A minibinder against a bacterial protein tyrosine phosphatase

The surface this binder covers on the phosphatase is made of several short helices, the strands beside them and an acidic loop, with leucine, methionine and phenylalanine side chains lying among the charged groups. The 94-residue binder meets it mainly with its second and third helices. All structures and binding outcomes here are computed predictions, and none comes from an assay.

Target sequence: MKKFKILFVCLGNICRSPLAHEVFKHIVIQNNKADKFEIESCGTSSWHVGSKADKRMRNEAKKHGINMTHLARTLDPKDFEHFDLILAMDLSNLHNLMSKCEEKYKNKIMLFRTFDPKSDEKNLEVPDPYTGDEKAFENVYNMVERTCKNLFDKLVNK

Starting binder: SSEEEEERERRRLMREARRIVPPGERRYVRDIAYLMLNYVRFTGGWDDEAIERARRAARASLRYVFPDDKRLRRRLIRIFEAAVRRLRRERRRQ

Computed backbone of the complex, before any changes:
């Protein structure tokens, strides 16, 4: 049985992409679909390799029953071949991926919040909460969860 | 085949874009064309909602790549929309 392989990508892999990773994993498990998906996340930089997610992001996720345990890793060139869908958290991440990607794998790359039903042209990124307050982390969690729910629905109804 | 139709339309899109985009920036247009087609193809929905979401992503990417050239962005979006509409028409014939 072939799993659908999905990769979430941001800059450091300590706030946005590990949250999307863990929230999507939670949804998949709650819907008894764990055998259908392989889920990962990585960063476009190596700055935080080996680090836990940001404590503030972990605290916000925990309020929603999600324990973020993923350790940061950097994008591996083999990821483009291995994964079926590669989702960038913002436009900088997206174009960084496109610049590194061989032509034949570019059909796998999308902007994550394209799946967000509340997004619009000026609101298609997951903002980096790193310099923000508690509200910034709450806002990131809410948009990531909403987007992951719609993404899940699109993937299972396909 | 739908893969052949998409490739043909992408090539047509790039021919049209080359007339208005400097050579050093043409790869961005190709990347954005993939972005727009990827969403529609992936969801399997060629309905108005799917096309609108793909258009939003393309516009956001165009603003990121060409922040100071509204006229160029508008021209490229028209080219992209025409390409998507042609592909939708072809699929409805099948």
């Amino acid at each position: 049985m072939k799993k659908f392989k999905i990769l979430f990508v941001c800059l450091g892999n300590i706030c946005r992409s590990p949250l999307a990773h863990e929230v999507f994993k939670h949804i998949v498990i709650q819907n008894n679909k764990a055998d259908k998906f392989e889920i990962e996340s990585c960063g476009t930089s190596s700055w935080h390799v080996g680090s836990k997610a940001d404590k503030r992001m972990r605290n916000e996720a925990k309020k929603h029953g999600i324990n973020m345990t993923h350790l940061a890793r950097t994008l591996d060139p083999k990821d483009f071949e291995h994964f079926d869908l590669i989702l960038a958290m913002d436009l900088s991440n997206l174009h960084n991926l496109m610049s590194k990607c061989e032509e034949k794998y570019k059909n796998k790359i999308m902007l994550f919040r394209t799946f967000d039903p509340k997004s619009d042209e000026k609101n298609l990124e997951v903002p980096d909460p790193y310099t923000g307050d508690e509200k910034a982390f709450e806002n990131v969690y809410n948009m990531v969860e909403r987007t992951c729910k719609n993404l899940f629905d699109k993937l299972v109804n396909k | 085949s739908s893969e052949e139709e998409e490739e043909r339309e992408r090539r047509r899109l790039m021919r049209e874009a080359r007339r208005i985009v400097p050579p050093g920036e043409r790869r961005y247009v190709r990347d954005i064309a993939y972005l727009m087609l990827n969403y529609v193809r992936f969801t399997g929905g060629w309905d108005d909602e799917a096309i609108e979401r793909a258009r939003r992503a393309a516009r956001a990417s165009l603003r990121y790549v060409f922040p100071d050239d509204k006229r160029l962005r508008r021209r490229l979006i028209r080219i992209f929309e025409a390409a998507v509409r042609r592909l939708r028409r072809e699929r409805r014939r099948q």

Every replacement is in the binder. Each step is built on and compared with the reference, the best design so far, which at first is the starting binder.

The first step combines I32→Y, Y34→K, R56→K and R59→Q, and the variant is predicted to be a much weaker binder. In the reference, I32 grazes target H95, Y34 hydrogen-bonds to target E103, and both arginines engage the acidic loop, R59 through a salt bridge to E121. The variant cannot be placed reliably on the target, so the individual effects are unknown.

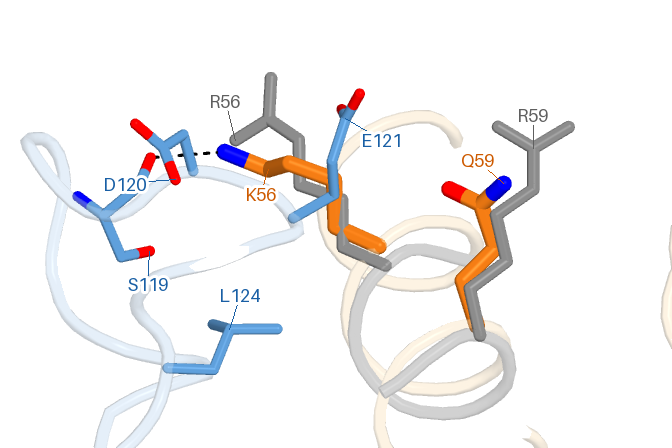
R56→K and R59→Q beside target S119, D120, E121 and L124, with old side chains gray, new ones orange and target residues blue. Dashes in these pictures mark polar contacts in a single prediction; only those that persist from model to model count as bonds in the text.

N38→Q renders the binder far less potent in the prediction. N38 hydrogen-bonds to the backbone of target K106 and I109 and rests against N107 and M110. Glutamine offers the same amide one carbon further out, yet yields no dependable complex. Backbone partners have little freedom to move, so side-chain length probably matters here.

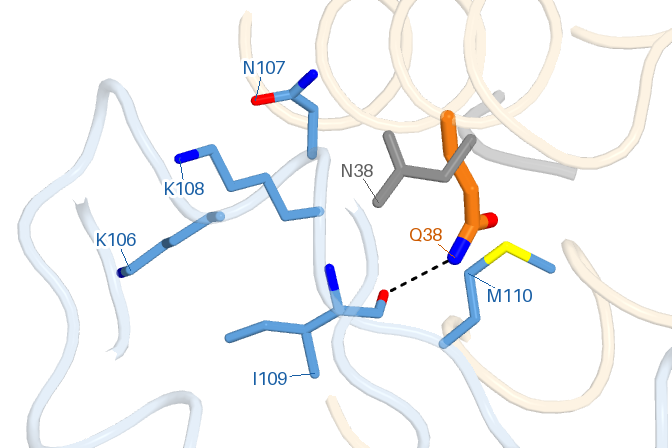
N38→Q beside target residues K106 through M110.

With D31→E, the computed affinity declines. Both acids lie against target M98, but the longer one exchanges a salt bridge to K106 for a hydrogen bond to H95. Binder R30 gains a salt bridge to target E103, and binder A60 shifts from L91 to L124. I suspect the new contacts do not repay the lost pairing with K106.

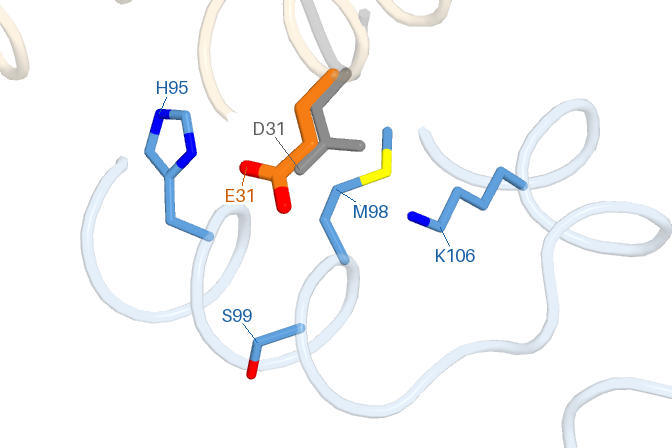
D31→E with target H95, M98, S99 and K106.

After Y64→F, modelled binding is reduced. The ring still covers target L91, S92 and H95, while binder R30 pairs with target E103 but also approaches the like-charged K106. The missing hydroxyl had no evident hydrogen bond to the target, so the local contacts do not explain the loss.

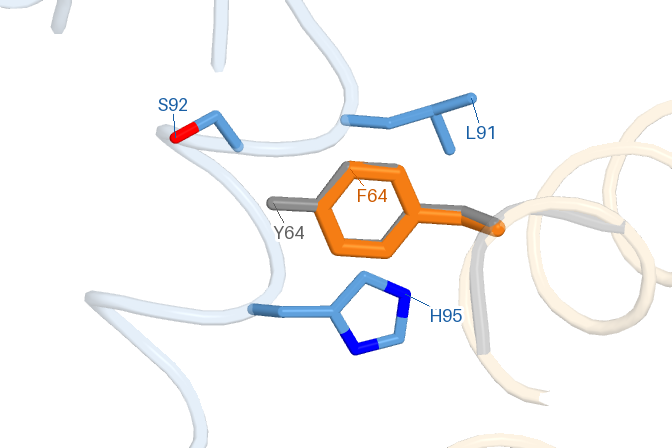
Y64→F against target L91, S92 and H95.

The predicted effect of R30→W is a large reduction in binding. R30 only brushes target E103, yet with tryptophan no reliable binding arrangement emerges. A bulky, uncharged ring may suit this charged edge poorly.

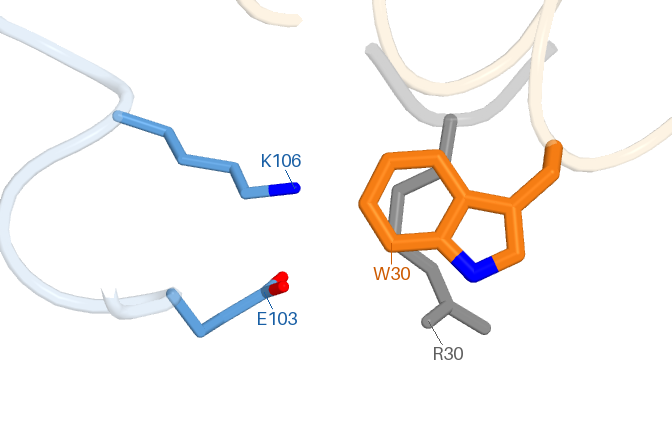
R30→W overlaid on the reference pose, near target E103 and K106.

The variant carrying L35→R, R41→E, F42→Y and R59→K is expected to bind much more weakly, and its position on the target is uncertain. L35 had rested on target L94, R41 had hydrogen-bonded to the N107 backbone, and R59 had paired with E121. F42 had occupied a hydrophobic patch formed by target F4, L85, M110, F115 and L155. Adding polar groups to greasy contacts could be costly, but no single replacement can be blamed.

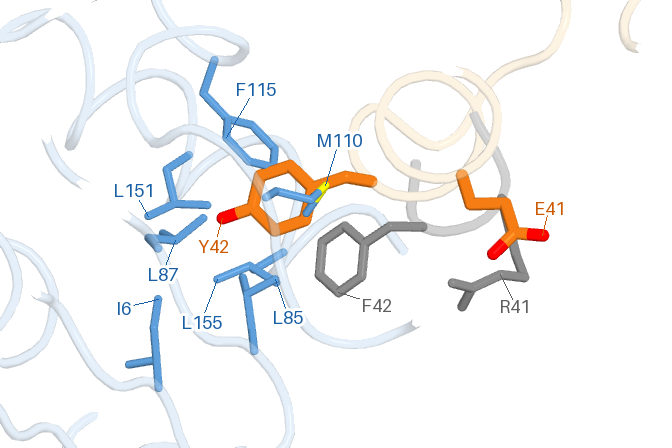
F42→Y and R41→E overlaid on the reference pose, with target residues including L85, M110, F115 and L155.

L35→V makes the binder more potent in the prediction, and this variant becomes the reference. Valine touches target L94 just as leucine did, so the contacts offer no clear explanation. A compact, β-branched hydrophobic side chain may simply settle more easily here.

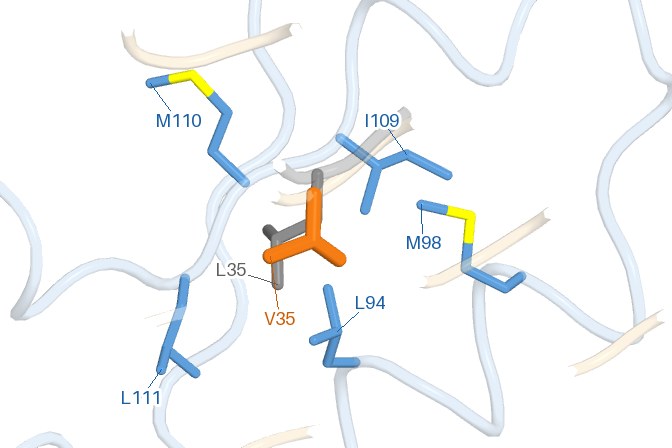
L35→V with target L94, M98, I109, M110 and L111.

For R56→I, the computed affinity holds steady, and the reference is kept. Isoleucine gives up the hydrogen bond to the target's S119 backbone, but stays against D120 and E121 and reaches L124. Binder R53 takes over the S119 bond, binder A60 gains packing, and binder R63 loses its hydrogen bond to the E121 backbone. The gains and losses seem to cancel.

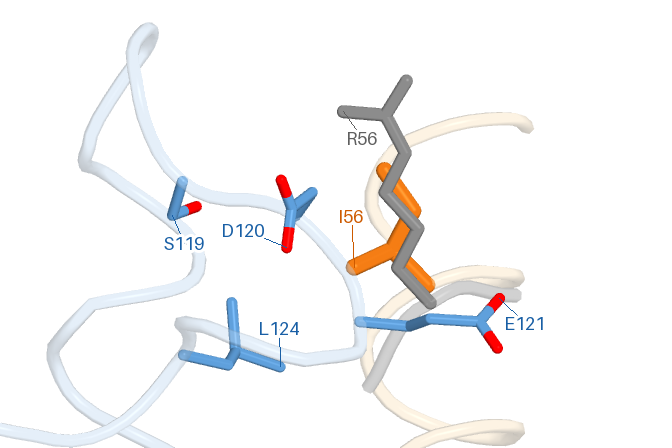
R56→I beside target S119, D120, E121 and L124.

After Y34→A, Y39→W, R41→Y and R59→G together, modelled binding is sharply reduced. Tryptophan keeps the contacts of Y39 with target M110, T114 and F115 and adds K154. However, alanine loses the grip on target E103 and N107, tyrosine drops the bond to the N107 backbone, and glycine cannot form the E121 salt bridge. Those combined losses probably outweigh anything the larger ring offers.

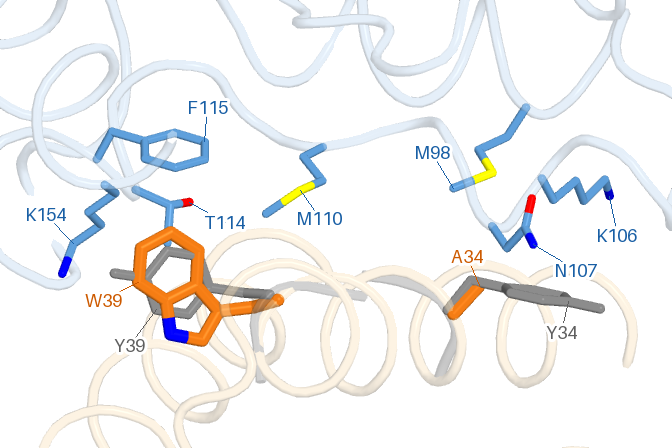
Y39→W and Y34→A with target residues including K106, N107, M110, F115 and K154.

The predicted effect of Y39→F, F42→K, A57→I and Y64→K is a steep fall in binding. Positions 39 and 42 both lose target F115, and K42 also lets go of L155 and K158. I57 sits more closely against target T114 and L124, while K64 trades S92 and H95 for a salt bridge to E125. Binder D31 loses its pairing with K106, and Y34 loosens. Thinner hydrophobic coverage is a plausible contributor.

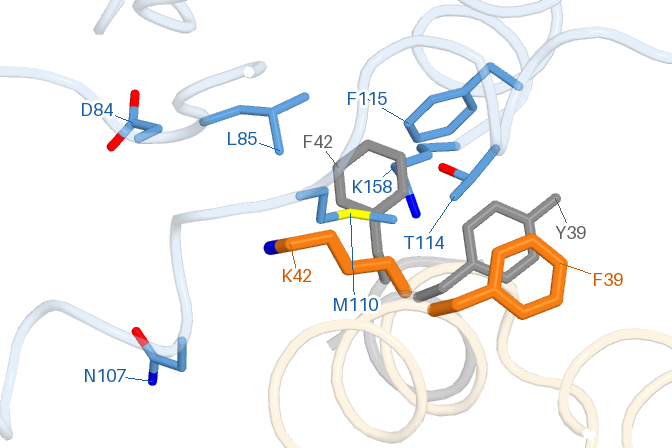
F42→K and Y39→F with target residues including L85, M110, T114, F115 and K158.

Combining Y34→P, N38→D, R53→L and R59→E gives a far weaker predicted binder, with no trustworthy placement on the target. Each change is chemically suspect. Proline interrupts a helix, aspartate lacks the amide that donates hydrogen bonds, leucine cannot bond to the backbone of target T114 and D116 as R53 does, and glutamate would repel target E121.

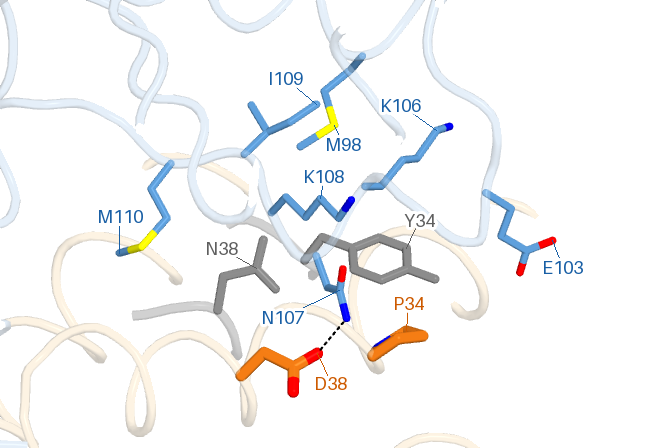
N38→D and Y34→P with target M98, E103 and K106 through M110.

D31→E, R53→I, Y64→F and R86→K leave the binder less potent in the prediction. E31 again swaps target K106 for H95, and F64 keeps the ring contacts. I53 rests on target T114 without the backbone hydrogen bonds, while binder position 86 stays off the interface. The result agrees with the earlier single replacements at 31 and 64.

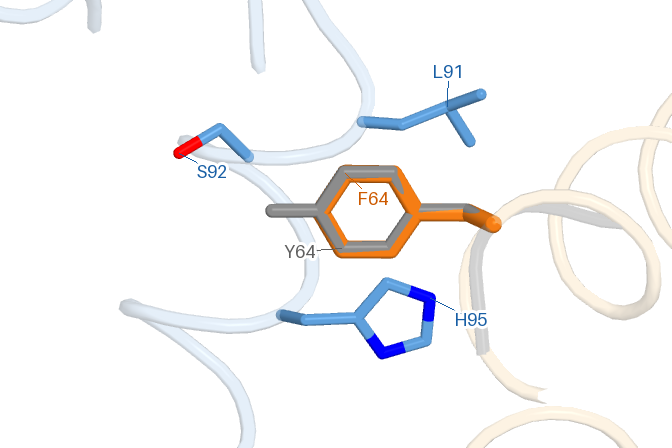
Y64→F beside target L91, S92 and H95.

With R27→K, the computed affinity drops. Neither side chain makes a lasting contact with the target. Elsewhere, binder R41 and F42 gain packing on target N107 and F4, and binder R63 loses its bond to the E121 backbone. These distant shifts give no convincing explanation.

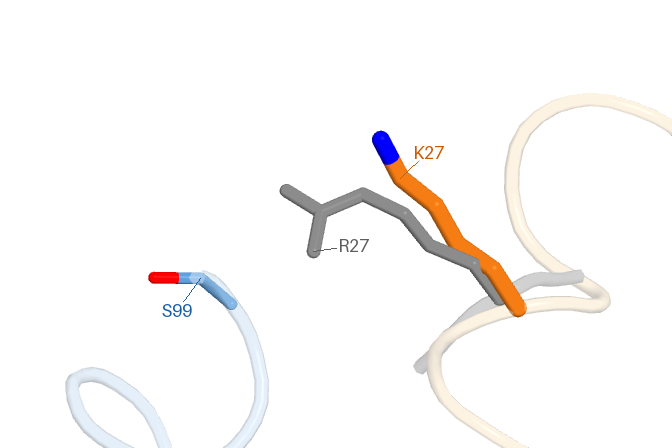
R27→K near target S99.

After Y39→F, R41→K, R59→K and Y64→H, modelled binding is greatly reduced. K59 preserves the salt bridge to target E121, but F39 again loses F115, K41 scarcely reaches N107, and H64 retains only L91. Binder R63 also loses its salt bridge to E121. Replacements that look conservative appear to add up to a looser interface.

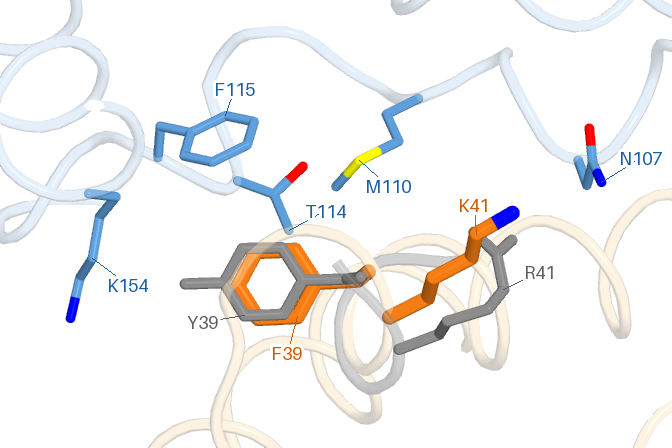
Y39→F and R41→K with target N107, M110, T114, F115 and K154.

The predicted effect of R53→I, A57→Y, R59→K and R63→N is a major loss of binding. I53 and N63 give up the arginines' bonds to target T114, D116 and E121, although K59 keeps its salt bridge. Y57 reaches target L94 and L111, binder Y39 finds new hydrogen bonds, and binder A60 leaves L91. The new contacts apparently cannot make up for a weaker hold on the acidic loop.

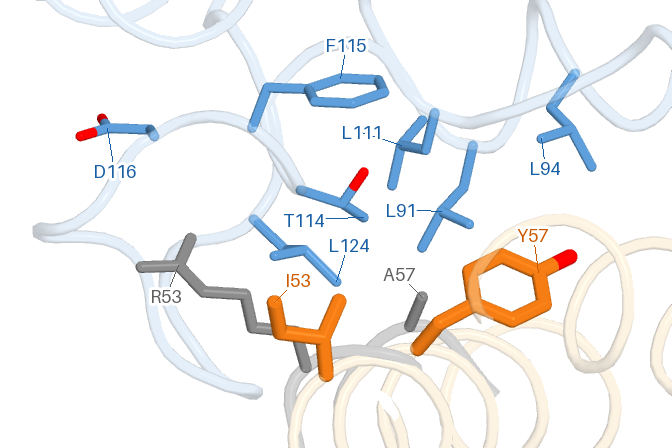
R53→I and A57→Y with target residues including L94, L111, T114 and D116.

The variant with F42→Q, S61→D, Y64→W and V65→I is expected to bind far more weakly, and no clear complex is obtained. Glutamine brings a polar group to the target's L85 and M110 patch. The other changes add charge or bulk where binder S61, Y64 and V65 had met the target helix carrying H95. Either region could be responsible.

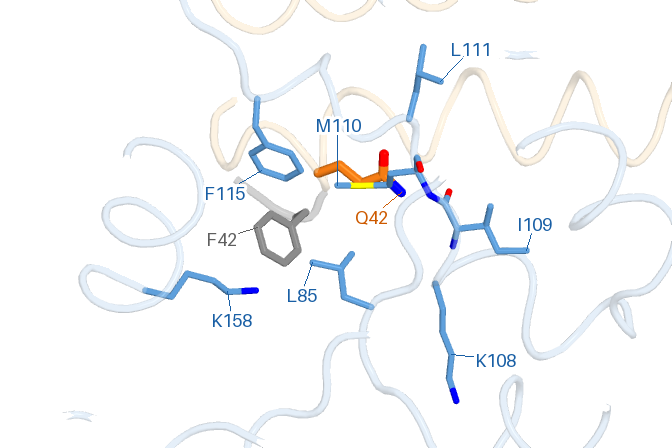
F42→Q overlaid on the reference pose, with target residues including L85, M110, F115 and K158.

Y28→R, V35→I, F42→V and G45→R together make the binder more potent in the prediction, and all are carried into the new reference. I35 keeps target L94 and adds M98. V42 covers less than phenylalanine, but retains target L85 and M110 and its backbone hydrogen bond to K158, while binder T43 now meets F115. R28 makes no persistent contact, and R45 sits near the like-charged target K154. Redistributed hydrophobic packing may explain the gain, but none of these replacements is tested alone.

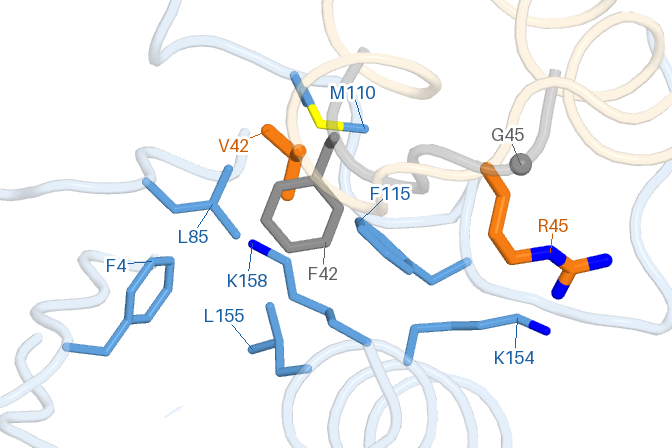
F42→V and G45→R with target residues including L85, M110, F115, K154 and K158.

For T43→V, the computed affinity is essentially unchanged, so threonine stays. The side chain's contact moves from target F115 to K154, apparently an even exchange between residues of similar shape.

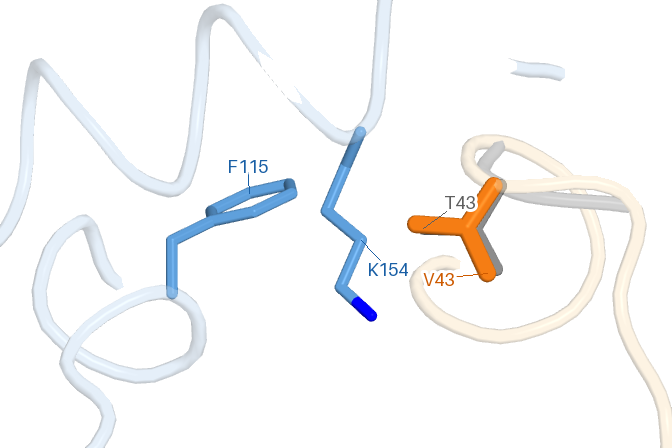
T43→V with target F115 and K154.

The best design overall is therefore the starting binder with Y28→R, L35→I, F42→V and G45→R. It is predicted to bind far better than the start, with a confidently modelled interface.

Final binder: SSEEEEERERRRLMREARRIVPPGERRRVRDIAYIMLNYVRVTGRWDDEAIERARRAARASLRYVFPDDKRLRRRLIRIFEAAVRRLRRERRRQ

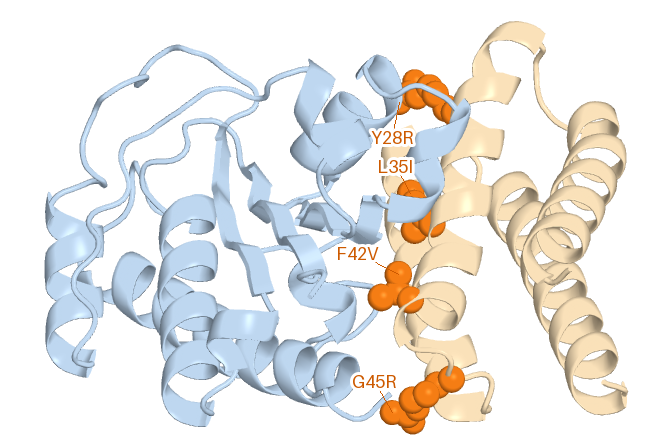
The final complex, with the target pale blue, the binder pale orange and side chains that differ from the start as orange spheres.

On the binder's second helix, the predictions favor short polar side chains at 31 and 38: aspartate to pair with target K106, and asparagine to reach the neighbouring backbone. Lengthening either is unfavorable. They favor a β-branched hydrophobic residue at 35, against target L94, and a nonpolar one at 42, over L85 and M110, where valine suffices in the final combination. Y34, Y39 and R41 complete this face, though they are replaced only in groups.

On the third helix, the predictions favor tyrosine at 64, over target L91, S92 and H95, and basic residues at 53, 59 and 63 toward the acidic loop, again judging the latter only from grouped changes. Position 56 accepts isoleucine, and 43 accepts valine. The changes to avoid are tryptophan at 30, lysine at 27 and, less certainly, polar side chains on the hydrophobic patches or an acid facing target E121.